User: The target is the CRISPR system Cms protein Csm2 from Peptostreptococcaceae.

Target sequence: MDYKDKKTYNNRNSYSNNNRGNYSNRQQEIELPRDFVINGFEKLREELMLNETKEIAKVFVDSKLTSNQLRLFFNEVKALQNKINKDQQEFERNYPFILMLKSKAEYKYKDGKGTIKKAFRDFINESVDYIKQHKSINTFENFCMIFETIVGYYYGFGGEKNK

Starting minibinder sequence: SDDDEEHKEAILEQLKEVIEALYEIFKKKGGGGGKYDEELVKAIIKSKVKEMFDEDDEEMIEEILKALEVIIEELFERADQ

All structures and binding effects here are computed predictions, not measurements.

The first candidate mutates the binder's Asp57 to Ser, in a loop where Asp forms a salt bridge with target Lys110. Does this give better affinity than the starting design, our reference?

Reply: No, poorer predicted affinity. Ser57 makes a backbone hydrogen bond to target Tyr107, but the bridge is gone. Binder Asp54 also releases target Tyr107 and Lys108, and binder Glu55 takes over the lysine. The loop probably needs the negative charge at 57.

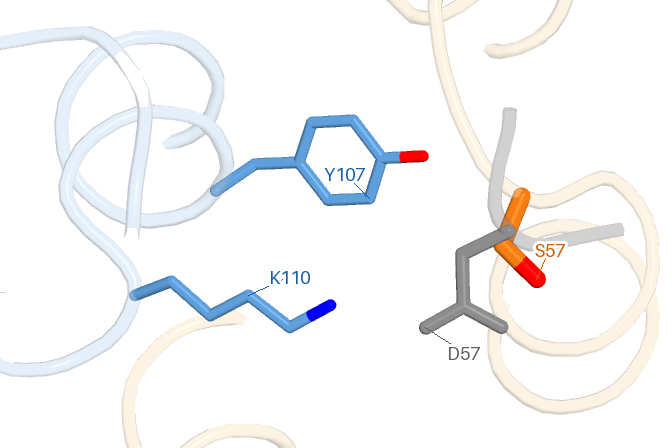
Asp57 to Ser beside target Tyr107 and Lys110, with the old side chain gray, the new one orange and target residues blue. Only one of the repeated predictions is pictured each time, with dashes for its possible hydrogen bonds; a bond that most other predictions lack is treated as absent in the text.

User: Binder Glu17, in helix 1, bridges to target Lys102 and Lys132. Binder Met52, in helix 2, rests against target Glu76, Met100, Leu101 and Lys104. Which direction does binding move with Glu17 to Tyr plus Met52 to Leu?

Reply: Downward, in the prediction. Tyr17 only grazes target Leu99 and Lys132, while Leu52 keeps just Met100 and Lys104. Lost charge pairing and reduced packing are both plausible causes, and this candidate cannot separate them.

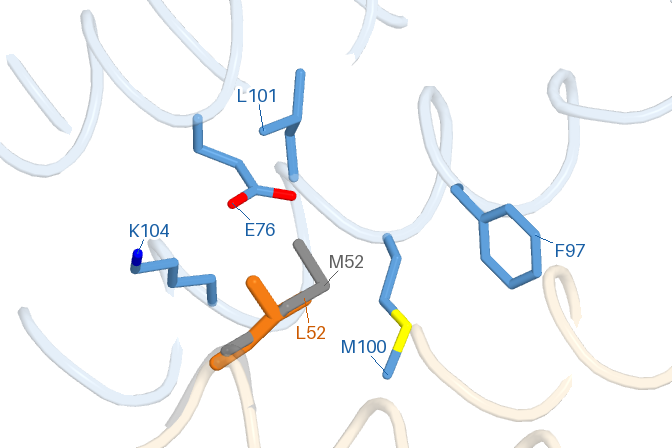
Met52 to Leu with target Glu76, Phe97, Met100, Leu101 and Lys104.

User: Does Glu17 to Asp with Phe53 to Leu improve binding? Glu17 has those lysine bridges, and the binder's loop residue Phe53 touches target Ser103, Lys104 and Tyr107.

Reply: No, it is predicted to be roughly neutral, so the reference stays. Asp17 bridges only to target Lys132. Leu53 touches only target Tyr107, which gains a hydrogen bond and packing from binder Asp57. Those gains may offset the losses.

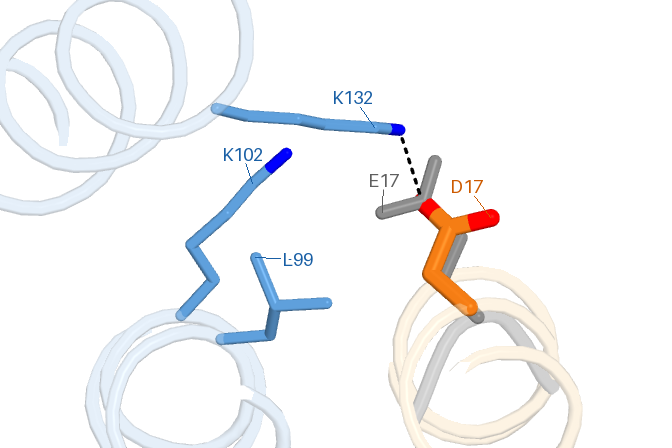
Glu17 to Asp with target Leu99, Lys102 and Lys132.

User: Rate Met52 to Trp, replacing the binder side chain that lies against target Glu76, Met100, Leu101 and Lys104.

Reply: Most likely neutral for predicted binding, and it is not kept. Trp52 covers target Met100, Ser103, Lys104 and Tyr107, with a backbone hydrogen bond to Lys108. Binder Val49 and Phe53 lose packing, so the large ring seems to gain ground at its neighbors' expense.

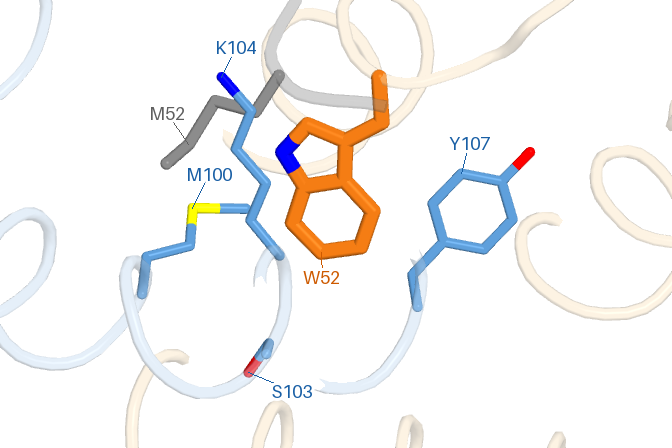
Met52 to Trp, with the old binder laid onto the new pose, near target Met100, Ser103, Lys104 and Tyr107.

User: Ala21, in binder helix 1, sits against target Tyr95 and Pro96. Does Ala21 to Ile give better affinity than the reference has?

Reply: No, the computed affinity is poorer. Ile21 touches the same residues, but along the binder helix Glu17 loses target Lys102, Val18 loses Leu99 and Ile25 loses Arg93. The branched side chain may wedge the helix away.

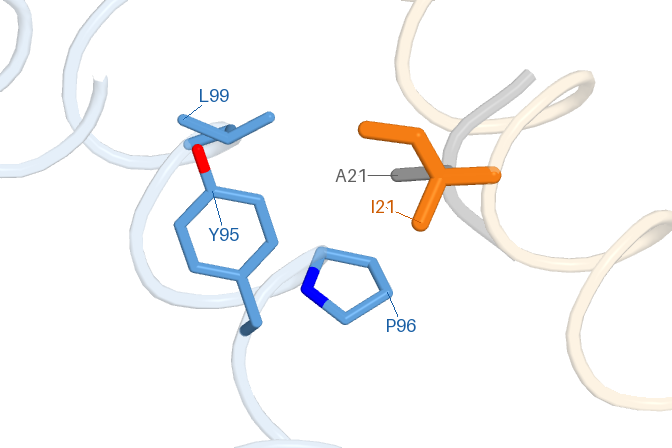
Ala21 to Ile with target Tyr95, Pro96 and Leu99.

User: His7, early in binder helix 1, contacts target Tyr107 and Lys110. Which way does binding move with His7 to Glu?

Reply: Downward, as modelled. Glu7 still touches target Lys110 and adds a salt bridge to Lys113, but leaves Tyr107. A ring against that tyrosine appears to be worth more than the new charge pair.

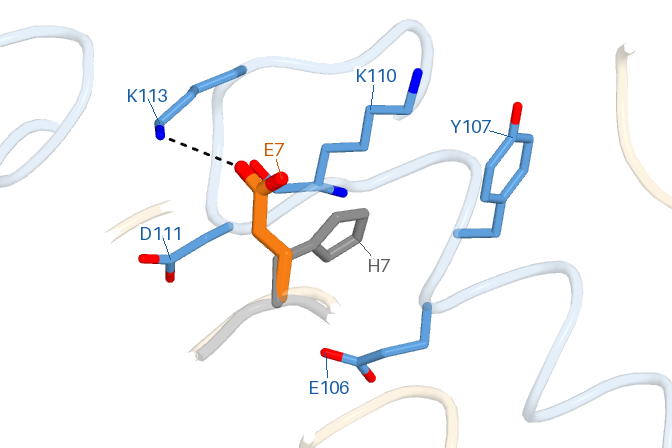
His7 to Glu with target Glu106, Tyr107, Lys110, Asp111 and Lys113.

User: Ile11, in binder helix 1, nestles against target Glu106 and Tyr107. Does Ile11 to Trp improve binding?

Reply: No, it makes predicted binding far worse. Trp11 keeps those partners, yet binder Leu15 comes off target Met100 and Ser103, and binder Ile44 comes off Phe97. The bulky indole probably stops the helices from seating properly.

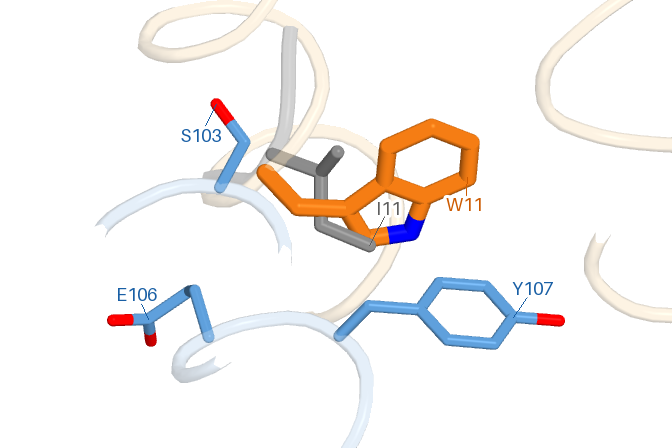
Ile11 to Trp with target Ser103, Glu106 and Tyr107.

User: Rate Asp57 to Lys, at the binder loop position paired with target Lys110.

Reply: Most likely harmful, by the prediction. Lys57 merely brushes target Tyr107, and binder Asp54 loses its backbone hydrogen bond to that residue. The salt bridge is gone, and the positive charge may be repelled by target Lys110.

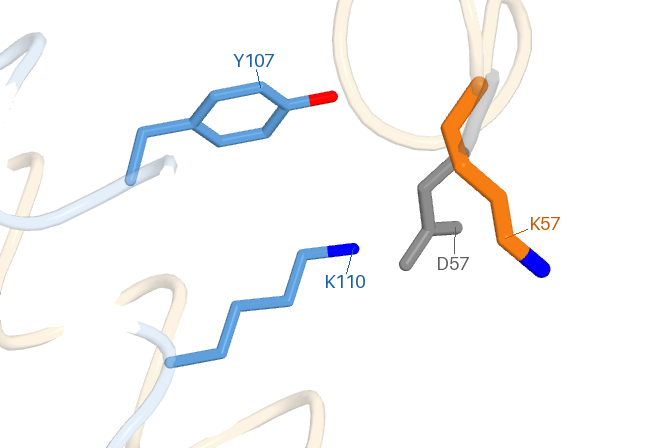
Asp57 to Lys with target Tyr107 and Lys110.

User: In binder helix 1, Ala10 touches target Glu106, and Ile25 touches target Arg93 and Pro96. Does Ala10 to Lys with Ile25 to Val give better affinity than the reference has?

Reply: Yes, better predicted affinity, and this candidate becomes the reference. Lys10 stays against target Glu106 and reaches Asp111 for a salt bridge. Val25 keeps its predecessor's partners, while binder Gln14 loses a hydrogen bond to the backbone of target Ser103. The new bridge or the trimmer side chain could help, but neither mutation can be credited alone.

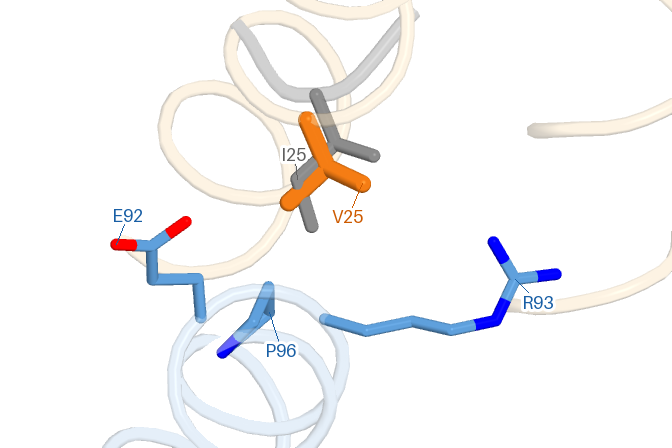
Ile25 to Val with target Glu92, Arg93 and Pro96.

User: On this reference, where does binding go with Glu17 to Asp by itself, shortening the binder's partner for target Lys102 and Lys132?

Reply: Nowhere; predicted binding stays flat, and Glu17 is retained. Asp17 pairs only with target Lys132, which suggests that an acid here can do without the Lys102 bridge.

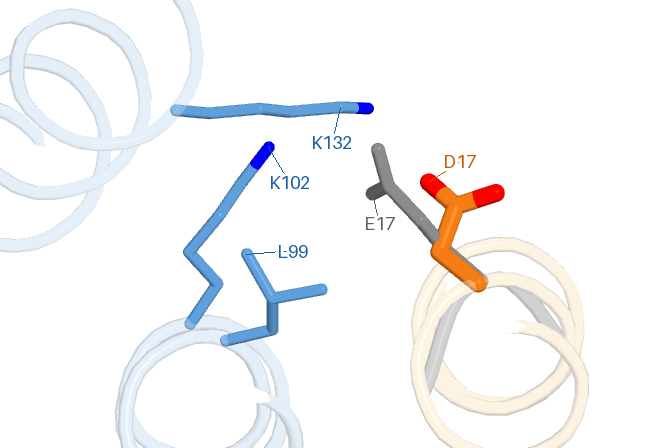
Glu17 to Asp beside target Leu99, Lys102 and Lys132.

User: Does Asp57 to Glu improve binding? It lengthens the binder acid that pairs with target Lys110.

Reply: No, it is roughly neutral in the model, so Asp57 stays. Glu57 preserves the bridge. Set beside Ser and Lys, this implies that charge matters more here than length.

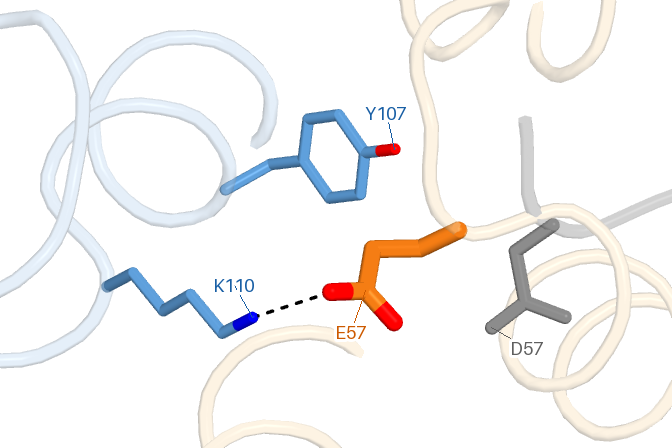
Asp57 to Glu with target Tyr107 and Lys110.

User: Rate Phe53 to Met, replacing the binder loop's ring against target Ser103, Lys104 and Tyr107.

Reply: Most likely beneficial for predicted binding, and it joins the reference. Met53 touches only target Tyr107, but binder Asp54 now leans on that tyrosine, binder Asp57 hydrogen bonds to it, and binder Met52 trades target Leu101 for Ser103. The bridges from binder Asp3 to target Lys113 and binder Lys10 to target Asp111 disappear. Flexible methionine may let the loop settle around the tyrosine. However, the neutral candidate containing Leu53 shows similar contacts, so they do not fully explain the gain.

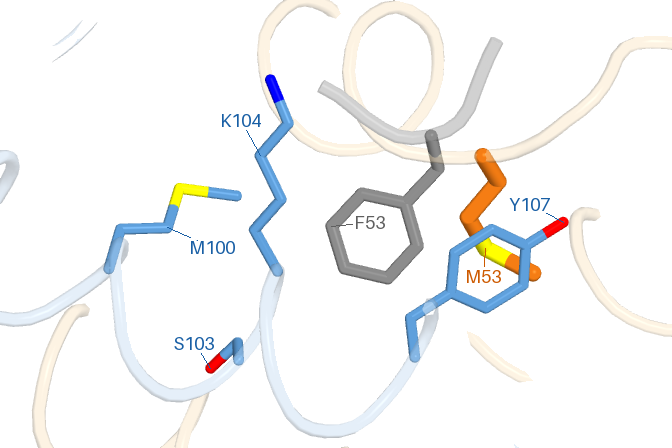
Phe53 to Met with target Met100, Ser103, Lys104 and Tyr107.

User: In binder helix 1, Leu15 lies against target Met100 and Ser103, and Glu17 pairs with target Lys102 and Lys132. Does Leu15 to Ala with Glu17 to Leu give better affinity than the reference has?

Reply: No, far poorer predicted affinity. The complex cannot be placed reliably, so there are no new contacts to interpret. Removing hydrophobic bulk, removing the acid, or both could be responsible.

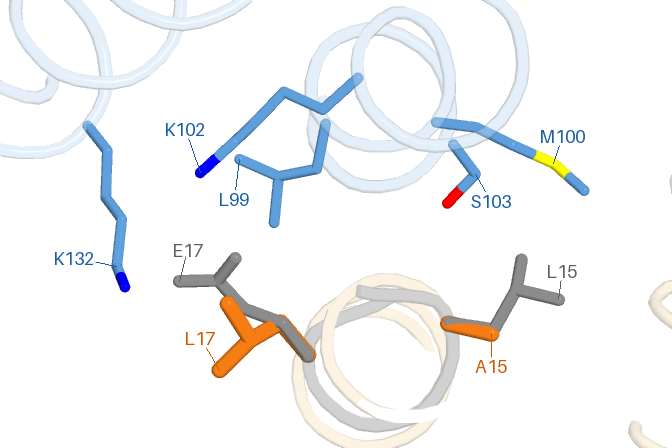
Leu15 to Ala and Glu17 to Leu with target Leu99, Met100, Lys102, Ser103 and Lys132.

User: Binder Asp57 now hydrogen bonds to target Tyr107 as well as bridging to Lys110. Which direction does binding move with Asp57 to Leu?

Reply: Steeply downward, as computed. Leu57 finds no lasting partner, and binder Asp54 loses its hold on target Tyr107. New bridges from binder Asp3 and Glu55 to target Lys113 and Lys108, respectively, do not compensate. Leucine can make neither of the acid's side-chain bonds, which probably unmoors the loop.

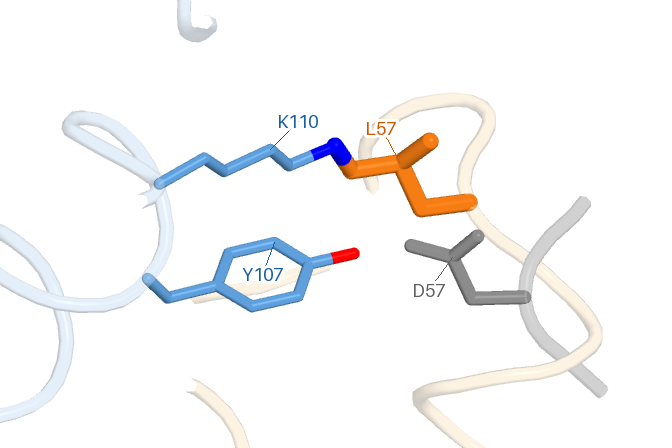
Asp57 to Leu with target Tyr107 and Lys110.

User: Binder His7 now touches target Glu106, Tyr107 and Lys110. Does His7 to Phe improve binding?

Reply: No, it is expected to be roughly neutral, and His7 stays. Phe7 loses target Glu106 but keeps Tyr107 and Lys110. Given the decline with Glu, an aromatic ring seems to be the useful feature.

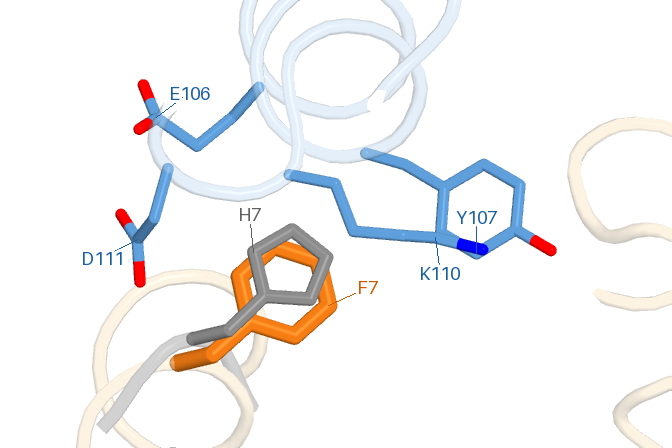
His7 to Phe with target Glu106, Tyr107, Lys110 and Asp111.

User: Which design is best overall?

Reply: The one carrying Ala10 to Lys, Ile25 to Val and Phe53 to Met. It is predicted to bind far better than the start, with a confidently modelled interface.

Final sequence: SDDDEEHKEKILEQLKEVIEALYEVFKKKGGGGGKYDEELVKAIIKSKVKEMMDEDDEEMIEEILKALEVIIEELFERADQ

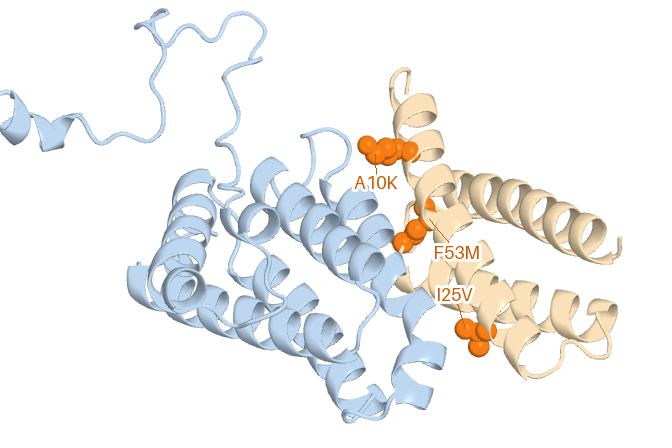
The whole final complex, with the target pale blue, the binder pale orange and the side chains that differ from the start as orange spheres.

User: What does this target want from a binder?

Reply: The predictions favor a binder helix lying along the target's helical stretch from Glu92 to Tyr107. Binder Leu15, Val18, Ala21, Leu22 and Val25 cover the largely hydrophobic patch around target Pro96 and Met100. From helix 2, Ile44, Lys48 and Met52 add packing around target Phe97 and Met100.

Along binder helix 1, they favor a ring at 7, moderate bulk at 11, a small residue at 21, and Lys10 together with Val25. Leu15 and an acid at 17 look worth keeping, although each is removed only alongside another mutation. In the binder loop, they favor Met53 against target Tyr107, Asp54 holding Tyr107 and Lys108, and Asp or Glu at 57 for Lys110.

They argue against enlarging positions 11 and 21, trading the ring at 7 for an acid, and removing the negative charge at 57. An added salt bridge elsewhere does not reliably repay lost contact with target Tyr107.